The target was ADP ribosylation factor like GTPase 3.

Target sequence: MLLKRFGRIYVIDSADRKRFEETGQELAELLDEEKLSGVPVLIFANKQDLLTAAPASEIAEGLNLHTIRDRMWQIQSCSALTGEGIQEGMNWVCKSVNSKKK

Starting nanobody, numbered sequentially along the chain: QLQLVESGGGLVQAGGSLRLSCTASGRINAMGWFRQGPGKEREFVASIHWDLGLPYYADSVKGRFTISRDNAKNTLYLQMNSLKSEDTAVYYCAKAKYEGYYYGPYDDDDMAVWGKGTRVTVSS

In silico complex, binder last:
């Protein structure tokens, strides 16, 4: 498994560019599960403390996030080492649960 | 100090078409269109992420409206086809607060910069 999953939260390694396409395919397969139908998802682009980390724009393209159109999603840059970005991602998850579909 | 200026509004017959423009004074990424009809709250219409070209549409306009951009002119467009009387509104261009990538509808509170609006009237 190329990504870690915690319910509707997915964590990826921002520095592992050569695996982005494979990781995106794994994500798409996990999102096809019936119990996740339509559920908003957060993707943490982790390890942004590394100089080699890809910016979120490159990761979104590499994971083919533009093909995910059946639910709300957000990609959030973060570092589990420094704690940066974690609270922002969790705040988004809370807001997405409380939002009514339009 | 980003400024957004809408244009292209006007009077059009039901079933007709109109294209709105929004020119930005600076670099932009996550942009959208909202509208406010008479006596209604402002509502989300469409958004696009400039870098990805990824559009998102409200259900009420899906299939009839198309959002697009022109990088050379730093301009956002809303092509509105098959217009209905309920499309009558002041249309606003807006830039999102979140600089990253998000796929979904926006609320007013999600937007940092607003244009002054352009009026669209659809007559029956």
């Amino acid at each position: 498994m190329l990504l870690k999953r915690f319910g509707r939260i997915y964590v990826i390694d921002s520095a592992d560019r050569k695996r982005f396409e494979e990781t995106g395919q794994e994500l798409a397969e996990l999102l096809d599960e019936e119990k996740l139908s339509g559920v908003p998802v957060l993707i943490f682009a982790n390890k942004q403390d590394l100089l080699t980390a890809a910016p979120a724009s490159e990761i979104a393209e590499g994971l083919n996030l533009h093909t995910i159109r059946d639910r709300m999603w957000q990609i959030q840059s973060c570092s589990a080492l420094t704690g940066e970005g974690i609270q922002e991602g969790m705040n988004w998850v809370c807001k997405s649960v409380n939002s009514k579909k339009k | 100090q980003l400024q957004l200026v809408e244009s292209g509004g006007g009077l059009v017959q039901a079933g007709g078409s109109l294209r709105l423009s929004c020119t930005a004074s600076g670099r932009i990424n996550a942009m959208g269109w909202f509208r406010q009809g008479p006596g209604k709250e402002r509502e989300f219409v469409a958004s696009i992420h400039w870098d990805l070209g990824l559009p998102y549409y409200a259900d009420s306009v899906k299939g009839r409206f198309t959002i697009s951009r022109d990088n050379a002119k730093n301009t956002l467009y809303l092509q509105m086809n098959s217009l209905k009387s309920e499309d009558t509104a002041v249309y606003y261009c807006a830039k999102a607060k979140y600089e990253g990538y998000y796929y979904g509808p926006y609320d007013d509170d999600d937007m940092a910069v607003w244009g002054k609006g352009t009026r669209v009237t659809v007559s029956s």

Nothing was measured in the laboratory: every structure and every effect came from computational prediction.

## Round 1: Y106Q

The Y106Q substitution was predicted to leave the nanobody far less able to bind the target than the starting design. Neither tyrosine nor glutamine made a steady target contact at this position, but binder Y101 stopped packing against target I75. Y106 may therefore have helped to shape the nanobody's long third binding loop, CDR3, which carried both tyrosines. The starting design remained the running best.

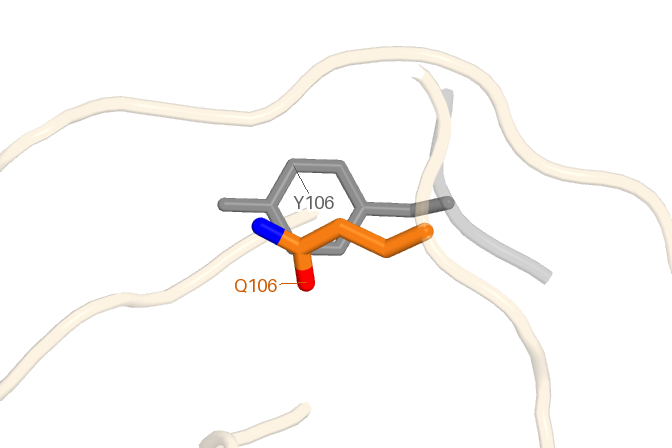
The Y106Q site, with the old side chain in gray and the new one in orange; target residues, blue in close-ups, are too distant to appear here. Dashes in these pictures mark polar contacts in a single prediction; some don't hold up in repeat predictions, and the text doesn't count them.

## Round 2: P105Q

With P105Q in place, the target was expected to be engaged far worse than by the running best. Binder P105 had rested against M72 in a target loop, whereas the variant could not be placed reliably. Proline restricts the backbone and offers a small nonpolar surface suited to methionine. A flexible, polar glutamine plausibly gave up both properties, and it was not kept.

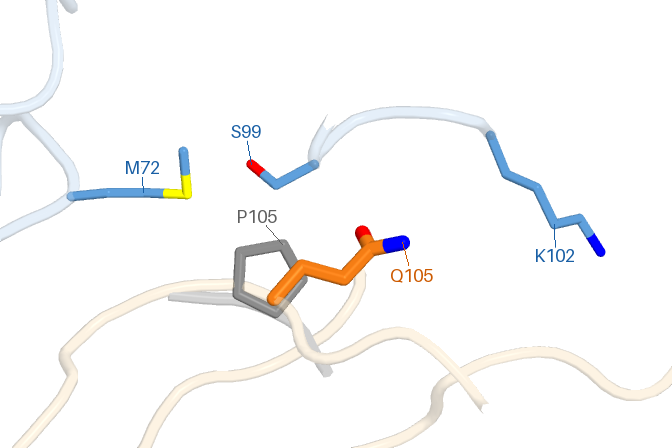
P105Q, shown with target M72, S99 and K102.

## Round 3: Y98A

Predicted binding by the Y98A variant trailed that of the running best. In CDR3, Y98 had lain against Q74 on a target strand and formed a hydrogen bond to the backbone of target I75. Alanine held no steady contact, and binder Y102 also lost its packing against Q74. A methyl group was presumably too short to reach the strand, so tyrosine stayed.

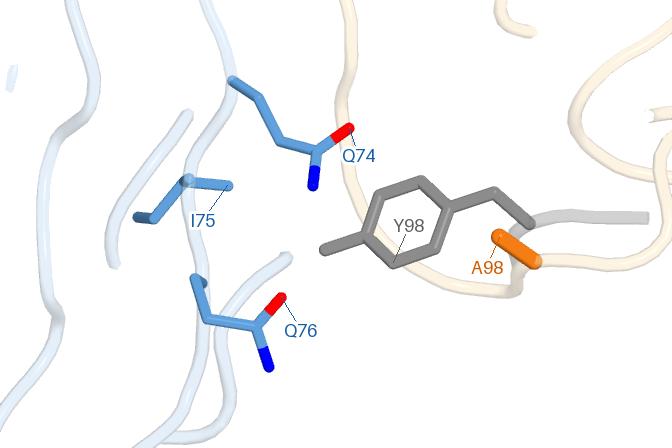
Y98A, shown with target Q74, I75 and Q76.

## Round 4: Y98L

The Y98L variant was computed to be less able to bind than the running best. Leucine only grazed target Q74 and made no hydrogen bond to target I75. A new contact between binder P105 and target K101 did not make up the difference. Hydrophobic bulk alone seemed insufficient at position 98, perhaps because a branched side chain cannot lie along glutamine as a flat ring can. Leucine was set aside.

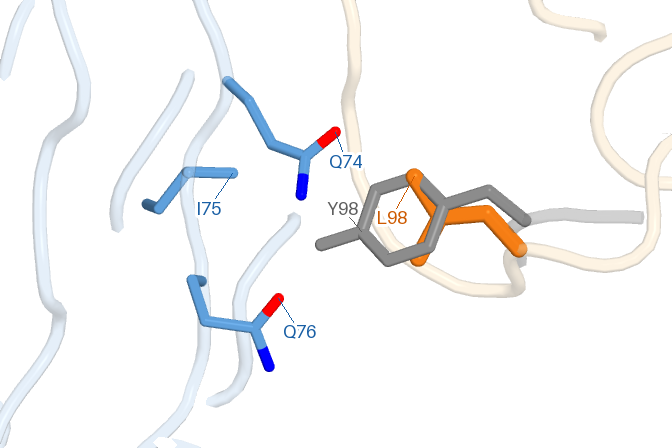
Y98L beside target Q74, I75 and Q76.

## Round 5: N29Y

With N29Y in the first binding loop, modelled engagement of the target fell far below that of the running best. Neither residue touched the target steadily. Elsewhere, however, binder Y98 lost its packing against target Q74 and its hydrogen bond to target I75, while binder Y101 lost contact with target W73. The larger side chain may have disturbed CDR3 from within the nanobody. N29 was retained.

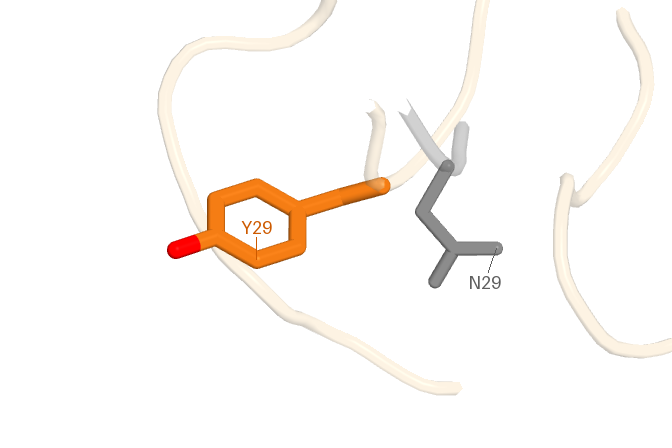
The N29Y site, with no target residue near enough to be drawn.

## Round 6: D51N

Computed binding by the D51N variant resembled that of the running best. This substitution in the second binding loop removed a negative charge while nearly preserving shape. Neither aspartate nor asparagine had a steady partner on the target, which suggested that the charge mattered little. With no gain to carry forward, the running best was unchanged.

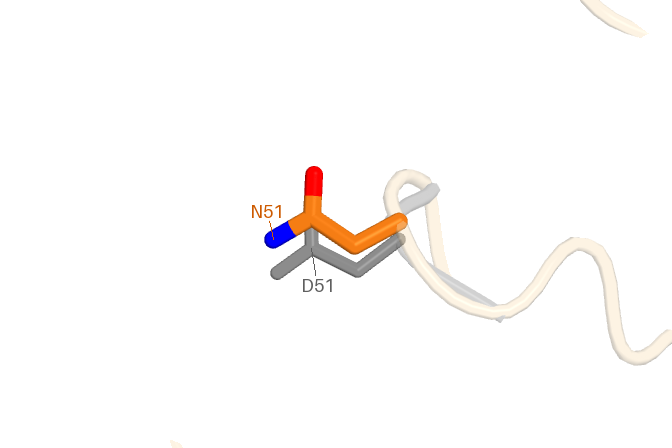
The D51N site, which has no target residue close enough to show.

## Round 7: Y102W

Y102W was predicted to leave the binder far less able to bind than the running best. Tryptophan packed against target Q74 and W92, just as tyrosine had, but the surrounding contacts changed. Binder Y98 lost its hold on target Q74 and I75, and binder Y101 came away from target W73, while binder P105 and D107 gained packing against target K102. The larger, rigid ring apparently fitted only at its neighbors' expense, and it was rejected.

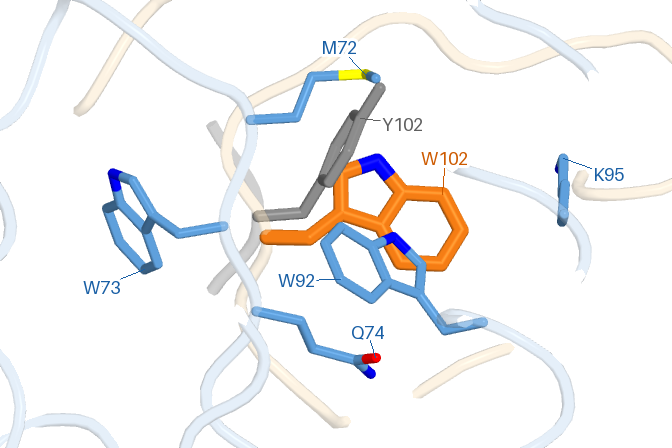
Y102W among target M72, W73, Q74, W92 and K95.

## Round 8: G104M

With G104M in place, predicted engagement was far poorer than for the running best. Binder G104 had only brushed target M72, and the variant had no dependable pose from which to read new contacts. Glycine fits tight spaces and permits backbone angles that other residues disfavor. Either property could have mattered in this part of CDR3, where glycine was kept.

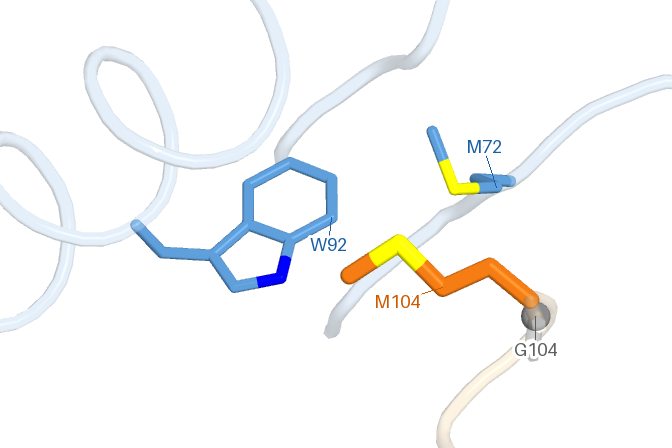
The G104M variant laid onto the earlier design's pose, with target M72 and W92.

## Round 9: Y98H

Modelled binding by the Y98H variant fell short of that of the running best. Histidine preserved neither the packing against target Q74 nor the hydrogen bond to the target I75 backbone. Although aromatic, its ring is smaller and more polar than that of tyrosine. Taken with alanine and leucine, this result pointed to a need for a larger flat surface, and Y98 again stayed.

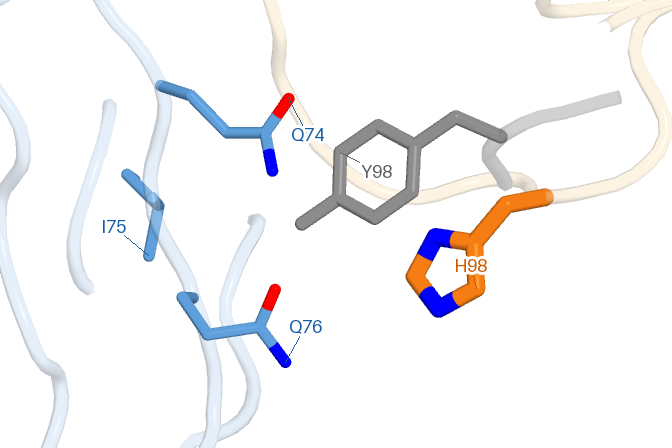
Y98H near target Q74, I75 and Q76.

## Round 10: L54G

The L54G variant was expected to be less able to bind than the running best. From the second binding loop, L54 had packed against target H66, in a helix, and target W73, in a strand. Glycine made no steady contact, and the nanobody adopted a different pose. Leucine's nonpolar side chain probably helped to set the binder's orientation, and it was retained.

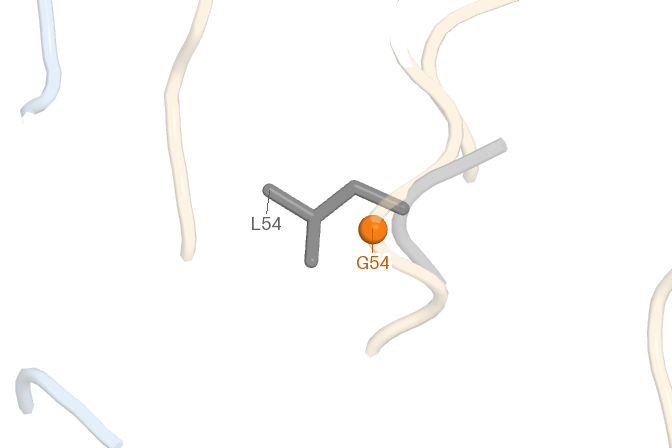
The L54G site, with the old binder laid onto the new pose and no target residue close enough to draw.

## Round 11: Y103W

With Y103W, the target was predicted to be engaged far worse than by the running best. Binder Y103 had packed against target R69 and W73, with a hydrogen bond joining its backbone to that of W73. The variant's placement was too uncertain for its contacts to explain the result, although the larger ring may simply not have fitted. Tryptophan was not adopted.

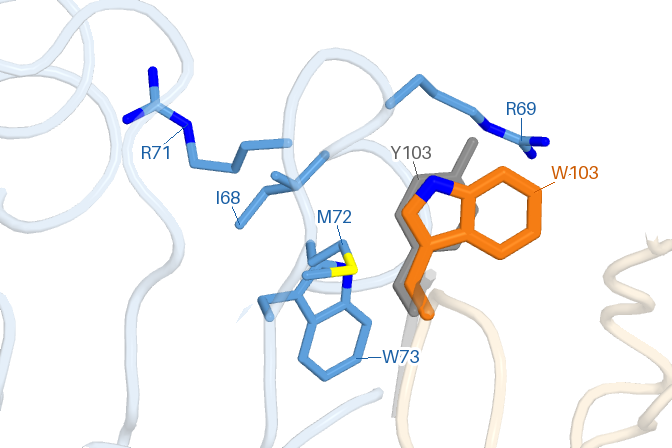
Y103W, shown with target I68, R69, R71, M72 and W73.

## Round 12: Y102R

Predicted binding by the Y102R variant surpassed that of the running best. Arginine preserved tyrosine's packing against target Q74 and W92 and added a hydrogen bond to Q74. Binder Y98 also gained contact with target Q76.

Arginine has a flexible stem ending in a flat, positively charged group that can donate hydrogen bonds and lie against aromatic rings. That combination may have let it satisfy both target residues without the disruption seen with tryptophan. The Y102R variant became the running best.

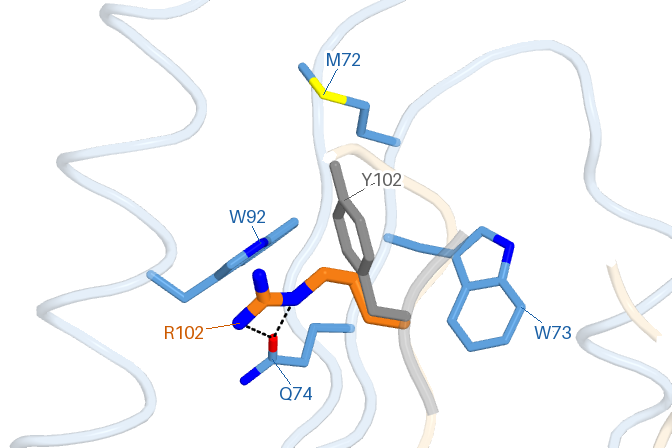
Y102R beside target M72, W73, Q74 and W92.

## Round 13: Y101V

Adding Y101V was computed to leave the binder better able to bind than the running best, which carried Y102R alone. In that design, Y101 had packed against target S57, A60 and W73 and shared a backbone hydrogen bond with target I75. Valine kept all of these interactions and also packed against I75.

A compact side chain seemed to fit better between the target's helix and strand. Valine also favors an extended backbone, which may have supported the pairing with I75. Y101V/Y102R became the running best.

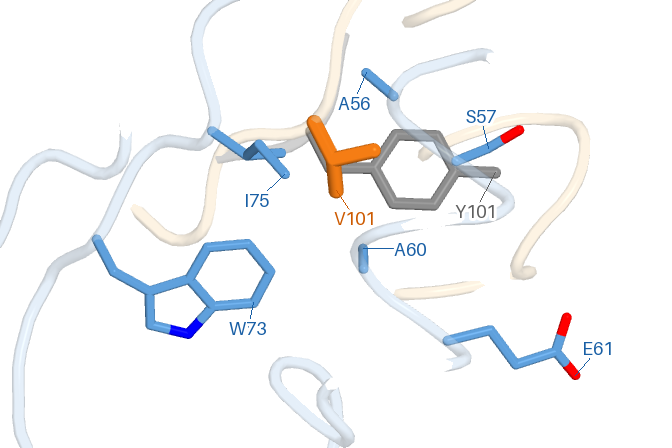
Y101V among target A56, S57, A60, E61, W73 and I75.

## Round 14: Y98F

With Y98F in place, the target was expected to be engaged about as well as by the running best. Phenylalanine preserved the packing against target Q74 and Q76 but, lacking the hydroxyl group, lost the hydrogen bond to target I75. At least in this background, the ring appeared to matter more than that bond, consistent with the earlier losses for alanine, leucine and histidine. The running best kept Y98.

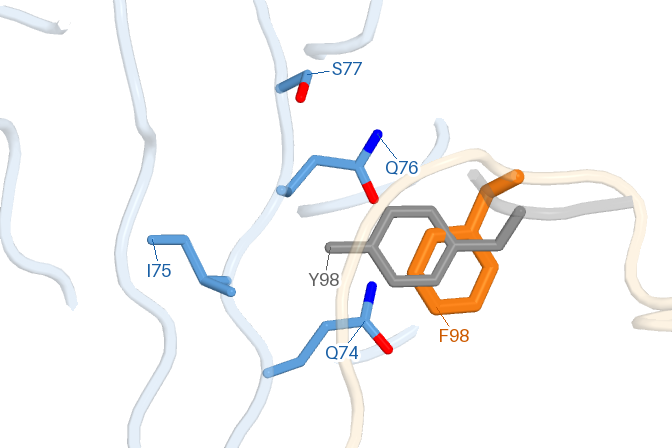
Y98F alongside target Q74, I75, Q76 and S77.

## Round 15: Y103D

Computed binding by the Y103D variant lagged far behind that of the running best. Aspartate retained the backbone hydrogen bond and packing with target W73 but no longer contacted target R69. Binder V101 also lost contact with target A60, as did binder P105 with target M72. Despite the opposite charges, no salt bridge to R69 appeared. That arginine seemed better served by a broad ring to lie against, and aspartate was discarded.

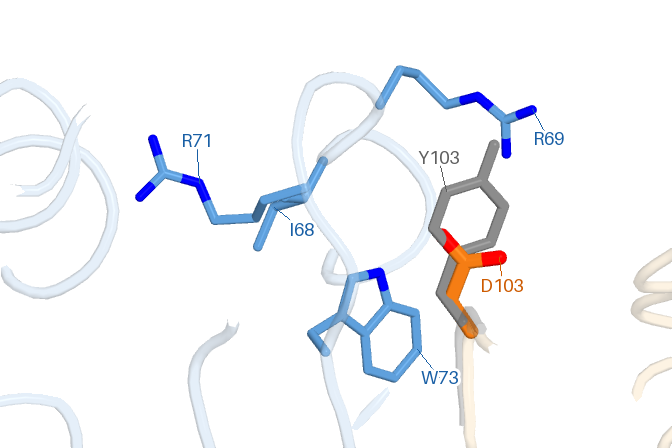
Y103D near target I68, R69, R71 and W73.

## Round 16: L52K

L52K was predicted to leave the nanobody less able to bind than the running best. In the second binding loop, L52 had packed against S57 and E61 on a target helix. Lysine formed a salt bridge with E61 and packed against it and target H66, but gave up S57. Pairing charges means stripping away some of their water, and the salt bridge may not have repaid that cost along with the loss of leucine's fit. L52 stayed.

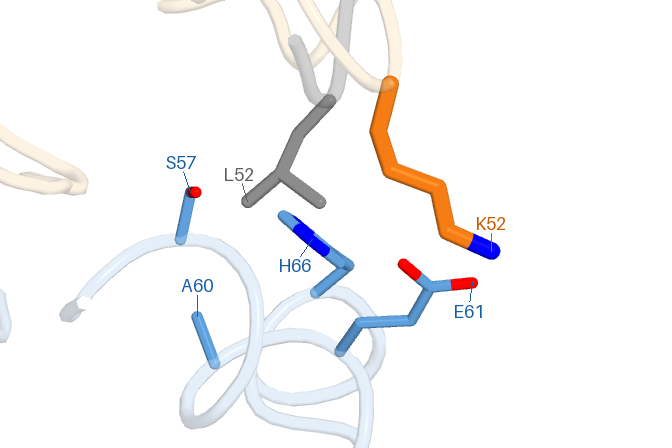
L52K, shown with target S57, A60, E61 and H66.

## Round 17: Y103S

With Y103S, modelled engagement was far weaker than for the running best. Like aspartate, serine kept the backbone hydrogen bond and packing with target W73 but lost target R69, and binder P105 again parted from target M72. A new backbone hydrogen bond between binder E99 and target S77 did not compensate. Because a small neutral residue also fared badly, loss of the tyrosine ring was a likelier common cause than charge. Serine was not kept.

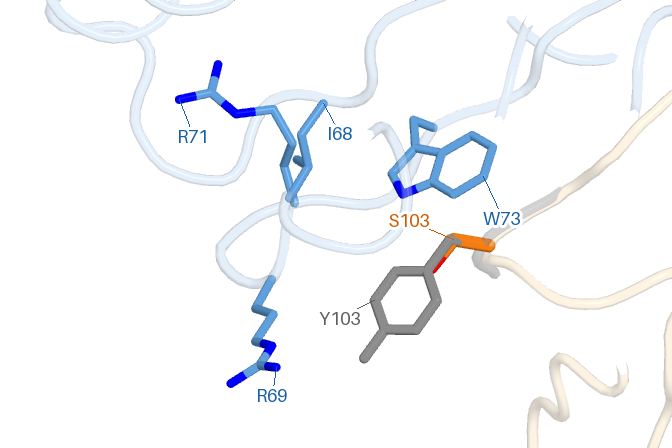
Y103S beside target I68, R69, R71 and W73.

## The final design and the target's preferences

The best design overall was Y101V/Y102R. It was predicted to bind better than the starting nanobody, and its interface was modelled with confidence.

Final sequence: QLQLVESGGGLVQAGGSLRLSCTASGRINAMGWFRQGPGKEREFVASIHWDLGLPYYADSVKGRFTISRDNAKNTLYLQMNSLKSEDTAVYYCAKAKYEGVRYGPYDDDDMAVWGKGTRVTVSS

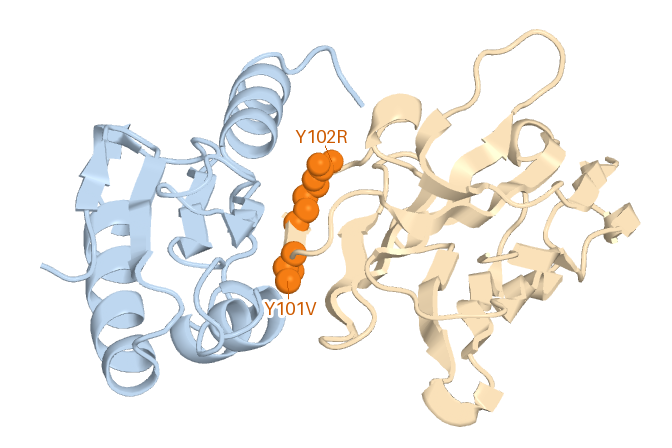
The whole final complex, with the target in pale blue, the binder in pale orange and the substituted side chains, V101 and R102, as orange spheres.

The predictions favored a binder whose CDR3 lay along the target strand from W73 to Q76, with backbone hydrogen bonds from binder position 101 to target I75 and from binder position 103 to target W73. Around that pairing, they favored a six-membered aromatic ring at 98, either tyrosine or phenylalanine, and a compact valine at 101. Arginine suited 102, facing target Q74 and W92, and tyrosine suited 103, against target R69 and W73.

At the edges, the preferred binder kept leucines at 52 and 54, along with G104 and P105. Binder D107 and D110 formed salt bridges with target K95 in the final model, although no round tested their contribution.

The predictions disfavored tryptophan at binder position 102 or 103, small polar residues at 103, alanine, leucine or histidine at 98, and lysine at 52 despite its salt bridge. They also favored leaving binder N29 and Y106 in place, since the substitutions tried there were costly even though neither position held a steady contact with the target.